# Fitting a helical minibinder to ribosomal protein eS6

How can a helical protein grip a surface where exposed backbone and hydrophobic side chains lie beside charged loops? It must cover the greasy parts without stranding polar groups or pressing like charges together. That is the problem posed by small ribosomal subunit protein eS6 from Natrialbaceae, the target of this 93-residue minibinder. Every structure and binding outcome here comes from computation, not from experiment.

Target sequence: MASFTVVVGDPDSGSSYQLEAEDQDANRFIGKSIGEEVDGGAVGLDGYTLEITGGSDDAGRPLNPNVPGANLTEVLMEGRQTGYKPSRDGERRRVTVRGSEVSDAVAQINASIVDRGSADVDELLGEGEDDE

Starting binder: GNDDDDEELLAQLYWYYWQLRGYYFQLRQIVREQGPSVDVAQAIAFIEQALNNYAQRRQQRDQDNDEEDDEAFLEYLRYLFFEAMDYIQALNQ

This is the structural model for those sequences.
């Protein structure tokens, strides 16, 4: 059975929520790729729609939007040092990435709210309102 | 620049921002489980500042920012991305 941490960002408020999707709910993400939508009910956000914006596997290898499939590959990425332009060969870095398609190899999914339901996020999740 | 370059710049900013947002939570979880180090705590603080900066830039884009400023910001997000990725990969061994 698959299990994901799903980090959901709300672009309207700037808030973030670290949520979980397990078993049947996790299966709603399997086979979808960066840019595709998932029903927010998969993470307890009934009525919301999420867009997959990225993710990473157990080892921290990122999902790359330009690589089809779910398998590992190496890509060249711009990997500059802070503050200075690389003059030559330091401009790019060979990085092991995962394809853009979510599979059970993924540990964390990054997602954005793209359509809102009628209830507030905090009410659906019970977050931030439960201090004593 | 070109309209295509502008679209690519914004798409890259978008991807690095969301990826860094995700890595931010992964780093914080690692710190909770393994304890802080100066280097990891510093990376978390810089990422948090960059995430806030992105949100401000998005809110004020047509007022204050230009393309050169966004290119410099993208380079900074790339730097933070690789810092975070390297820490996560090293710490999750």
């Amino acid at each position: 059975m698959a299990s994901f941490t799903v980090v959901v960002g709300d672009p309207d408020s700037g808030s973030s929520y670290q949520l979980e999707a397990e078993d049947q709910d996790a299966n709603r993400f399997i086979g979808k790729s960066i840019g595709e939508e998932v029903d927010g009910g998969a993470v307890g956000l009934d009525g919301y729609t999420l867009e997959i914006t990225g993710g990473s596997d157990d080892a921290g290898r990122p999902l790359n939007p330009n690589v089809p499939g779910a398998n590992l590959t190496e890509v060249l990425m711009e990997g500059r040092q802070t503050g200075y332009k690389p003059s030559r060969d330091g401009e790019r870095r060979r990085v092991t990435v995962r394809g853009s398609e979510v599979s059970d190899a993924v540990a964390q999914i990054n997602a954005s709210i793209v359509d809102r339901g009628s209830a507030d996020v905090d009410e659906l999740l019970g977050e931030g309102e439960d201090d004593e | 620049g070109n309209d295509d370059d502008d679209e690519e710049l914004l798409a890259q900013l978008y991807w690095y921002y969301w990826q860094l947002r995700g890595y931010y939570f992964q780093l914080r979880q690692i710190v909770r489980e393994q304890g802080p180090s100066v280097d990891v705590a510093q990376a978390i603080a810089f990422i948090e500042q960059a995430l806030n900066n992105y949100a401000q830039r998005r809110q004020q884009r047509d007022q204050d920012n230009d393309e050169e400023d966004d290119e410099a910001f993208l380079e900074y997000l790339r730097y933070l991305f690789f810092e975070a990725m390297d820490y996560i990969q090293a710490l999750n061994q």

Each variant is compared with the parent sequence, the best design so far. Replaced residues always belong to the binder.

## Phenylalanine in place of Gln26, histidine in place of Phe82

In helix 1, Gln26 hydrogen-bonds to target Ser56 and touches Gln108. In helix 3, Phe82 rests against target Met77, Gly79, Arg93 and Val95. Can new rings serve at both sites?

Predicted binding is far weaker, with no reliable placement of the binder. Polar histidine may suit the largely hydrophobic patch poorly, though either replacement could be responsible.

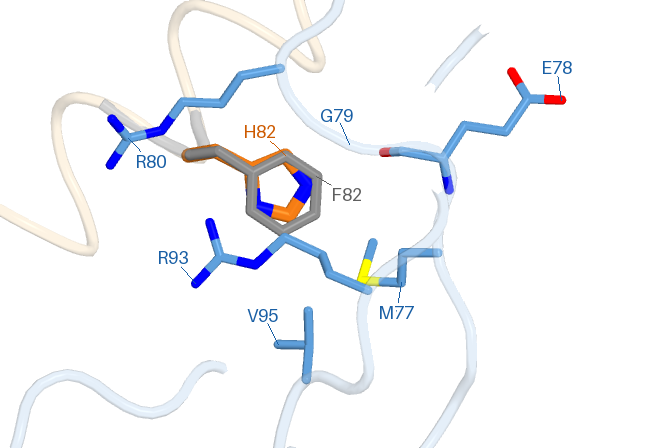
Histidine in place of Phe82 near target Met77, Arg93 and Val95, with the old side chain gray, the new one orange and target residues blue. Each close-up shows one of several predicted models, with close polar atoms joined by dashes; only those that persist from model to model count as bonds in the text.

## Arginine in place of Gln19, phenylalanine in place of Tyr79

Gln19 in helix 1 hydrogen-bonds to the backbone of target Gly55, while Tyr79 in helix 3 touches target Thr82. What follows from adding a charge and removing a hydroxyl?

The variant comes out far behind in the prediction, and its contacts cannot be trusted. Arginine may be too long to fit against the target backbone, but its effect is not isolated.

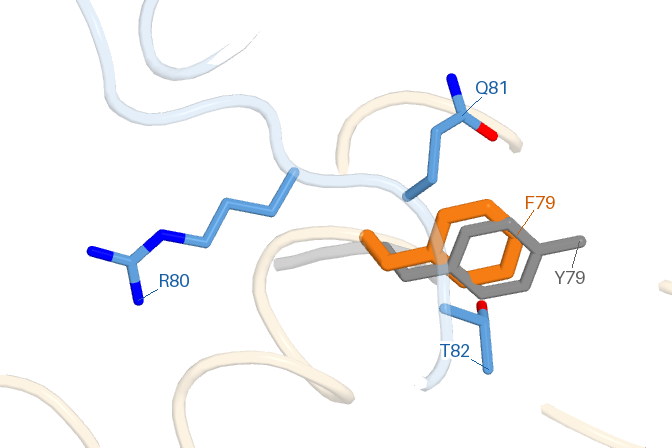
Phenylalanine in place of Tyr79, overlaid on the parent's pose near target Gln81 and Thr82.

## Lysine in place of Gln19, leucine in place of Asn92

Both original amides hydrogen-bond to backbone: Gln19 at target Gly55, and Asn92, late in helix 3, at target Asp58. Can an amine and a hydrocarbon stand in?

The pair is predicted to be strongly deleterious, leaving no dependable model of the complex. Leucine's side chain cannot hydrogen-bond, and a long cation at position 19 is again a suspect.

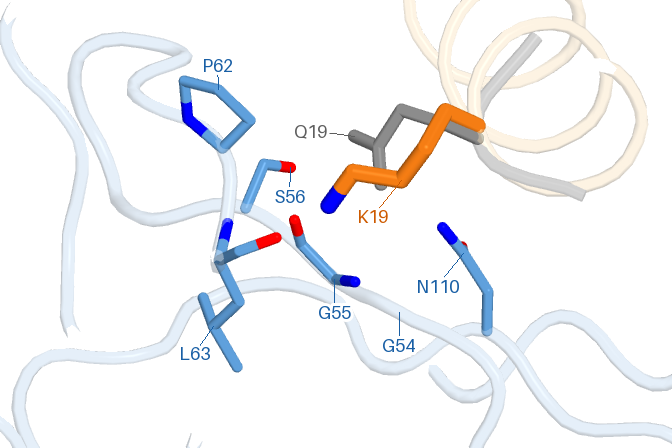
Lysine in place of Gln19, overlaid on the parent's pose near target Gly55 and Asn110.

## Isoleucine in place of Trp18 and Phe81, aspartate in place of Gln19

Trp18 in helix 1 covers target Gly9, Thr53, Ala111 and Ser112, beside Gln19's bond to target Gly55. Phe81 in helix 3 meets target Pro62 and Met77. Do smaller side chains fit better?

Together they are predicted to weaken binding greatly, and no convincing arrangement emerges. Lost aromatic packing or a buried aspartate could explain it.

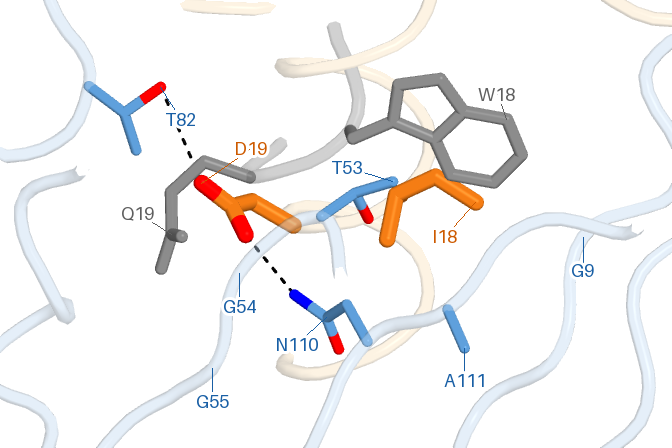
Aspartate in place of Gln19 and isoleucine in place of Trp18, near target Thr53, Gly55 and Asn110.

## Lysine in place of Arg78, asparagine in place of Asp86, serine in place of Asn92

Along helix 3, Arg78 and Asp86 form salt bridges with target Glu78 and Arg93 respectively, and Asn92 bonds to target Asp58. How much do these polar links matter?

The change is predicted to be neutral, so the parent sequence stays. Lys78 only grazes the target, Asn86 makes no lasting contact, and Ser92 keeps the backbone hydrogen bond. Both salt bridges seem dispensable here, perhaps because water competes for their charges.

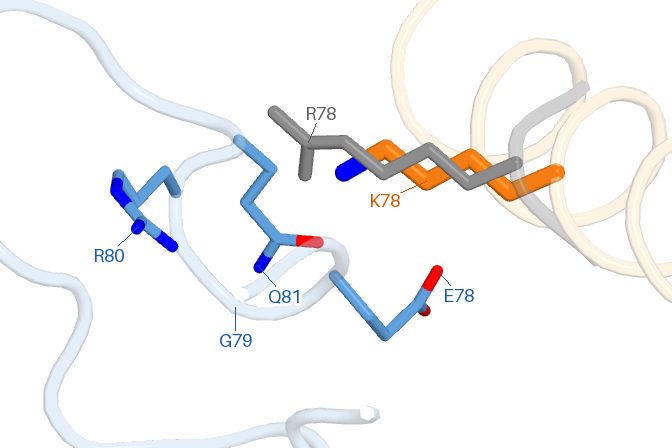
Lysine in place of Arg78, near target Glu78, Gly79 and Arg80.

## Phenylalanine in place of Tyr17, isoleucine in place of Trp18, serine in place of Gln19

Tyr17 has no stable target contact, Trp18 spreads across the target's strands, and Gln19 bonds to target Gly55. What does trimming this stretch of helix 1 do?

Predicted binding is stronger, and this variant becomes the parent sequence. Phe17 stays clear, Ile18 touches target Thr53, and Ser19 just brushes target Asn110. Binder Tyr23 and Ile88 gain packing against target Gly60, and binder Gln26 bonds to the backbone of target Asp57.

Less bulk may let the helices settle differently, though no single replacement earns the credit. Ile18 is evidently tolerable, which shifts suspicion for its earlier showing toward Asp19 or Ile81.

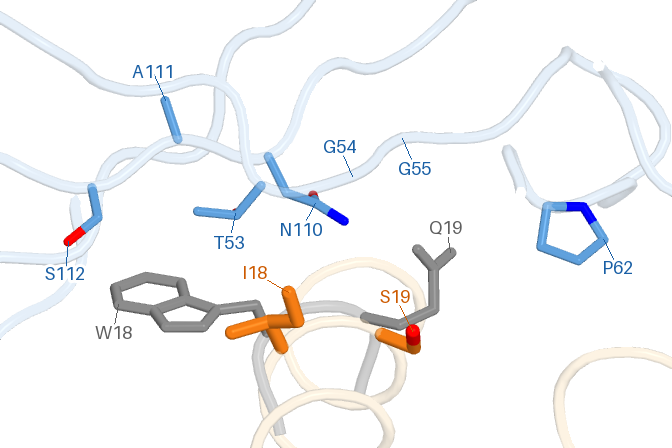
Isoleucine in place of Trp18 and serine in place of Gln19, near target Thr53, Gly55 and Asn110.

## Arginine in place of Glu75, glutamate in place of Leu77

Neither of these helix 3 residues consistently touches the target. Are they free to change?

The variant falls far behind in the prediction, with no trustworthy docking. Target contacts do not explain this. Possibly a charge at position 77 disturbs the binder's own helical packing.

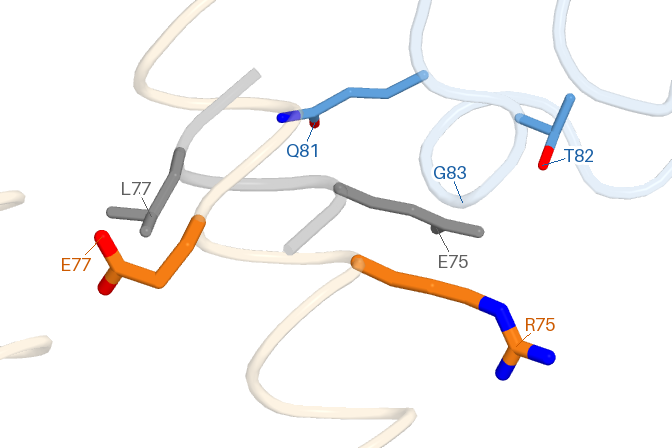
Arginine in place of Glu75 and glutamate in place of Leu77, overlaid on the parent's pose near target Gln81 and Thr82.

## Asparagine in place of Gly22 and Gln89, serine in place of Met85

The backbone of Gly22 in helix 1 hydrogen-bonds to target Gln108. In helix 3, Met85 touches target Val95, and Gln89 touches target Gly60. Are short polar side chains welcome?

They are predicted to weaken binding sharply, and the binder's position becomes uncertain. Asparagine may crowd the close approach that glycine allows, while serine gives up methionine's hydrophobic reach.

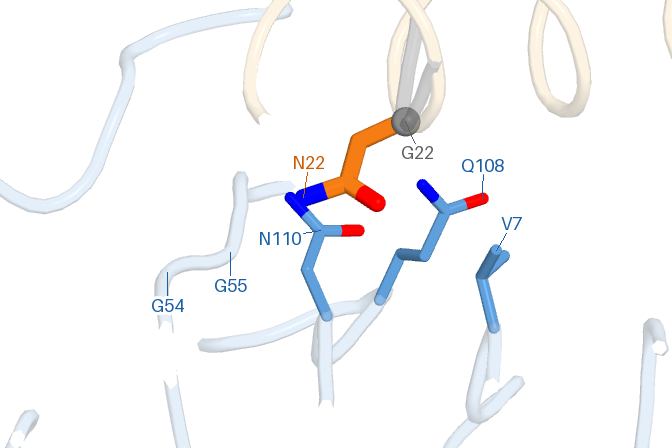
Asparagine in place of Gly22, overlaid on the parent's pose near target Gln108 and Asn110.

## Threonine in place of Asp86, aspartate in place of Asn92

Asp86 pairs with target Arg93, while Asn92 bonds to the backbone of target Asp58 and touches Ala59. What happens when the negative charge moves along the helix?

The move is predicted to be highly deleterious. Thr86 scarcely reaches target Arg93, and Asp92 sits close to target Asp58. Repulsion between these acids is the likelier cause, since losing the salt bridge is tolerated in the Asn86 variant.

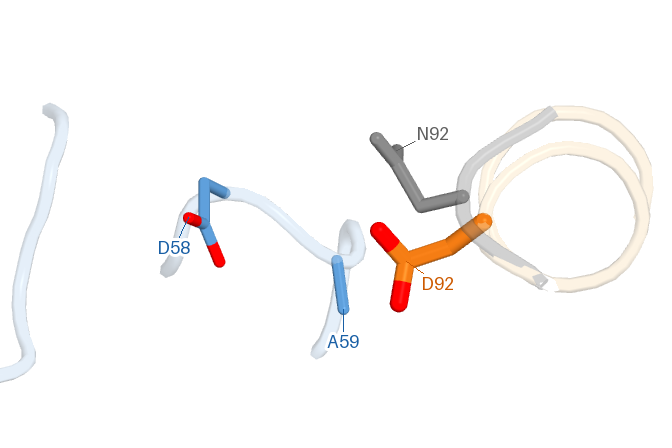
Aspartate in place of Asn92, beside target Asp58 and Ala59.

## Methionine in place of Gln26 and Arg78

Gln26 now hydrogen-bonds to target Ser56 and Asp57, and Arg78 pairs with target Glu78. Can flexible nonpolar chains substitute for these links?

Predicted binding is about the same, and neither replacement is kept. Met26 lies against target Asp58 and Gln108, and Met78 against target Arg80. The binder shifts, its Tyr14 gaining contacts as its Trp15 and Ile18 lose some, so gains and losses may cancel.

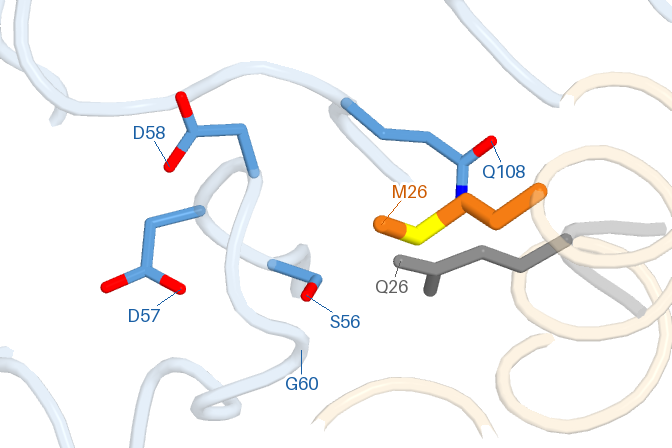
Methionine in place of Gln26, near target Ser56, Asp58 and Gln108.

## Methionine in place of Gln26, valine in place of Arg58

Gln26 still bonds to target Ser56 and Asp57, whereas binder Arg58 in helix 2 has no regular partner on the target. How does methionine fare in this company?

The pair is predicted to be beneficial and enters the parent sequence. Met26 again meets target Asp58 and Gln108, while Val58 settles against target Asp12, Ser13 and Gly14. Because the other Met26 variant is neutral, valine's new packing is a plausible source of the gain, although the two variants also differ at position 78.

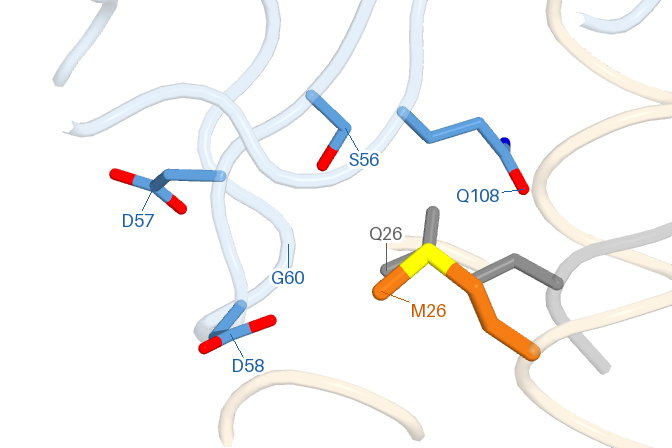
Methionine in place of Gln26, with target Asp57, Asp58 and Gln108.

## Histidine in place of Tyr14, methionine in place of Phe82

Tyr14 in helix 1 bonds to the backbone of target Gly9 and Ala111 and touches Ser112. Phe82 occupies the patch around target Met77 and Val95. Can these aromatics be exchanged?

Predicted binding is much weaker, and no credible complex results. Both variants that replace Phe82 fare badly, suggesting that this patch prefers a flat hydrophobic ring.

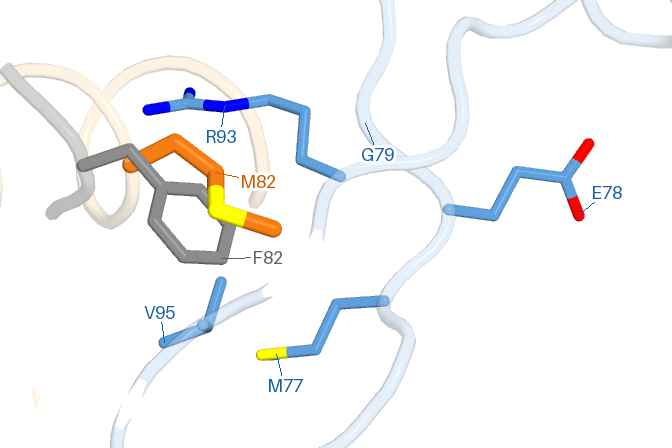
Methionine in place of Phe82, near target Met77, Arg93 and Val95.

## Histidine in place of Tyr14, valine in place of Arg21, aspartate in place of Ala72

Tyr14 bonds to target Gly9 and Ala111. Further along helix 1, Arg21 touches target Val7 and hydrogen-bonds to Ser16, while Ala72 in helix 3 skims target Tyr84. What does histidine do with Phe82 intact?

This combination is neutral in the prediction and is set aside. His14 bonds to target Ser112, Val21 keeps the packing without the hydrogen bond, and Asp72 has no steady partner. Tolerance of His14 points to Met82 as the previous variant's problem.

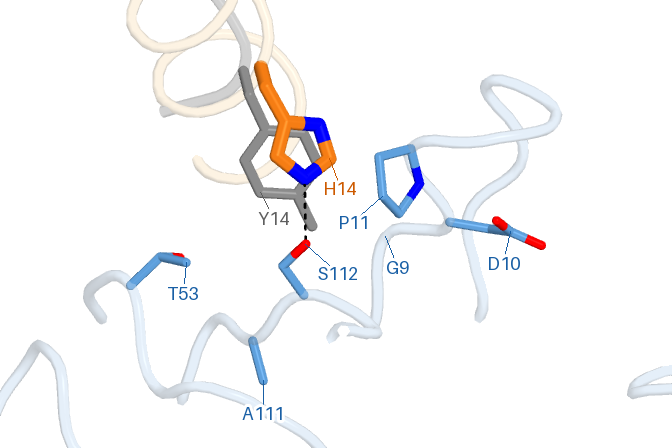
Histidine in place of Tyr14, near target Gly9, Pro11 and Ser112.

## Histidine in place of Tyr23, phenylalanine in place of Arg61

Tyr23 in helix 1 lies against target Gly60 and bonds to its backbone. Binder Arg61, in a loop, hardly reaches target Pro11. Do different rings help here?

The variant comes out far behind in the prediction. Yet His23 keeps the backbone bond and adds one to target Ser56, while Phe61 makes no persistent contact. Binder Tyr14 loses contacts with target Gly9, Ala111 and Ser112, so a local gain may carry a distant cost.

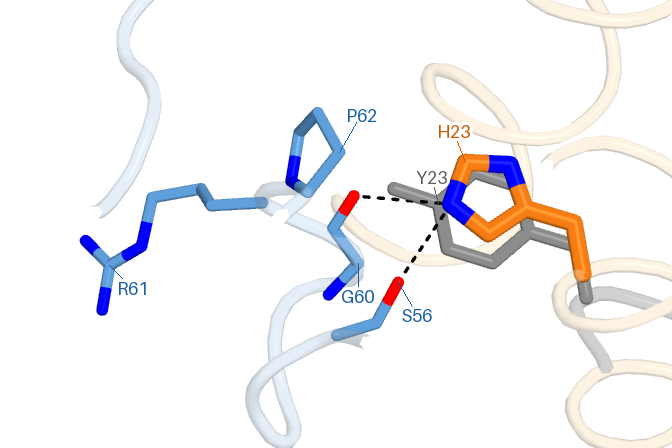
Histidine in place of Tyr23, near target Ser56 and Gly60.

## Isoleucine in place of Phe25, glutamine in place of Ala55

Phe25 in helix 1 touches target Gln18, and Ala55 in helix 2 touches target Gly14. What comes of shrinking one and lengthening the other?

The replacements are predicted to strengthen binding, and both are carried forward. Each preserves the old contact, and Gln55 adds a hydrogen bond to target Ser15. The amide's reach may explain the gain, though Ile25 could contribute.

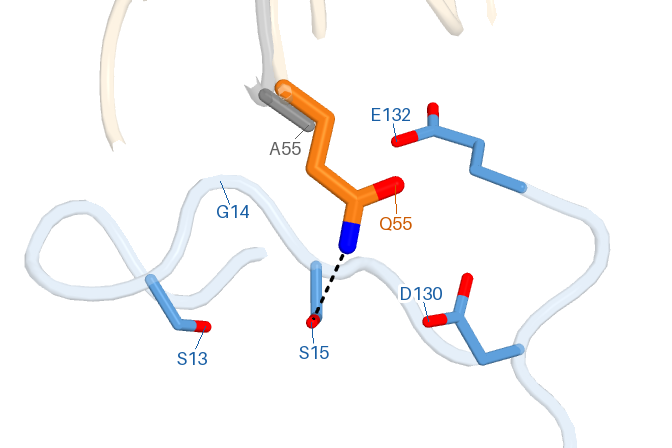
Glutamine in place of Ala55, near target Gly14 and Ser15.

## Histidine in place of Tyr14, glutamate in place of Arg28, aspartate in place of Ala72

Tyr14 retains its bonds to target Gly9 and Ala111, while Arg28 in helix 1 and Ala72 lack stable target contacts. Does histidine with extra negative charge change matters?

Predicted binding is essentially unchanged, and the parent sequence stands. His14 again bonds to target Ser112, perhaps compensating for tyrosine's bonds, and neither acid engages the target.

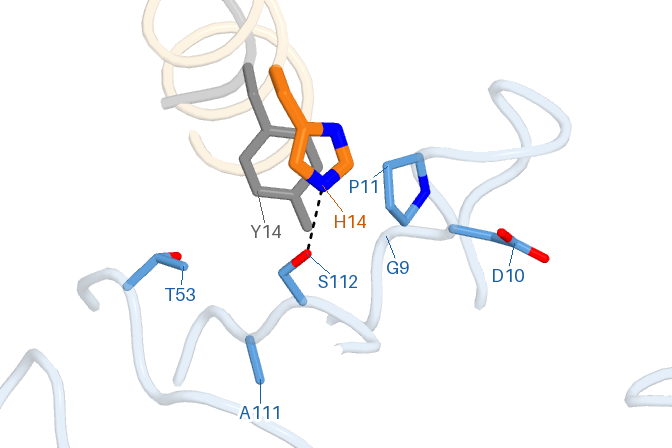
Histidine in place of Tyr14, with target Gly9, Ala111 and Ser112.

## Serine in place of Tyr24, valine in place of Ile25, tyrosine in place of Leu51

Ile25 touches target Gln18, but Tyr24 beside it and Leu51 in helix 2 have no lasting target contact. Does redistributing their bulk matter?

Predicted binding is weaker, so the variant is dropped. Val25 still meets target Gln18 and the other two remain off the interface, leaving the result unexplained by contacts. Packing within the binder may suffer.

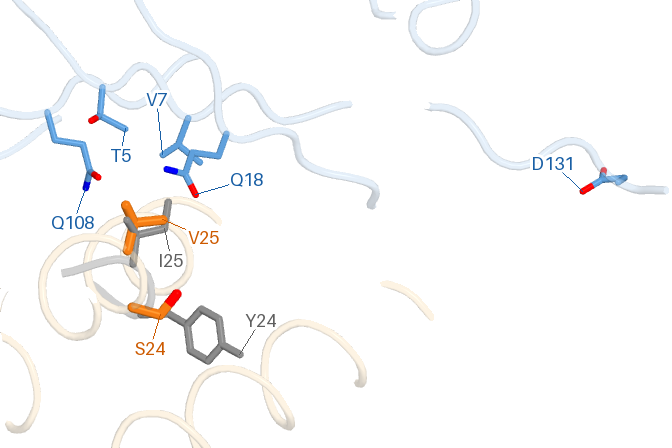
Valine in place of Ile25 and serine in place of Tyr24, with target Val7, Gln18 and Gln108.

## What eS6 asks of a binder

The best design carries Phe17, Ile18, Ser19, Ile25, Met26, Gln55 and Val58. It comes out far ahead of the start in the prediction, with a confidently modelled interface.

Final binder: GNDDDDEELLAQLYWYFISLRGYYIMLRQIVREQGPSVDVAQAIAFIEQALNNYQQRVQQRDQDNDEEDDEAFLEYLRYLFFEAMDYIQALNQ

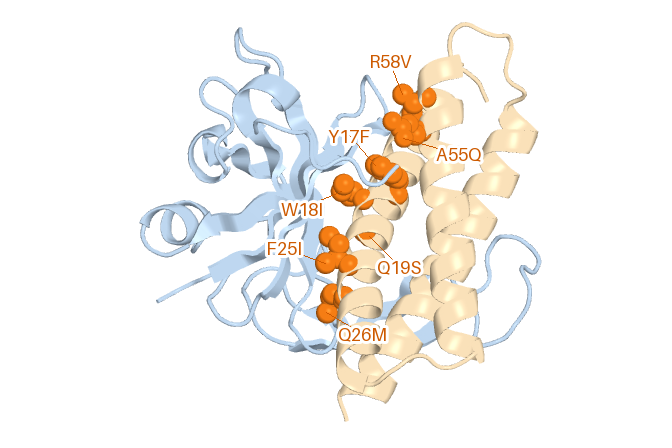
The final complex, with the target pale blue, the binder pale orange and side chains that differ from the start as orange spheres.

Since replacements come in groups, preferences at single positions remain inferences. On helix 1, the predictions favor a hydrogen-bonding ring at 14, compact residues at 18 and 19, glycine at 22 and tyrosine at 23, with nonpolar chains fitting at 25 and 26. On helix 2, they favor glutamine at 55 and valine at 58, against target Ser13 to Ser15.

On helix 3, they favor keeping hydrophobic Phe81, Phe82 and Met85 over target Pro62, Met77 and Val95, and a neutral hydrogen-bonding side chain at 92. The salt bridges from 78 and 86 appear less important.

The predictions argue against a charge at 19, an acid beside target Asp58 and loss of the phenyl ring at 82. They also caution against assuming that a residue is free to change just because it does not touch the target.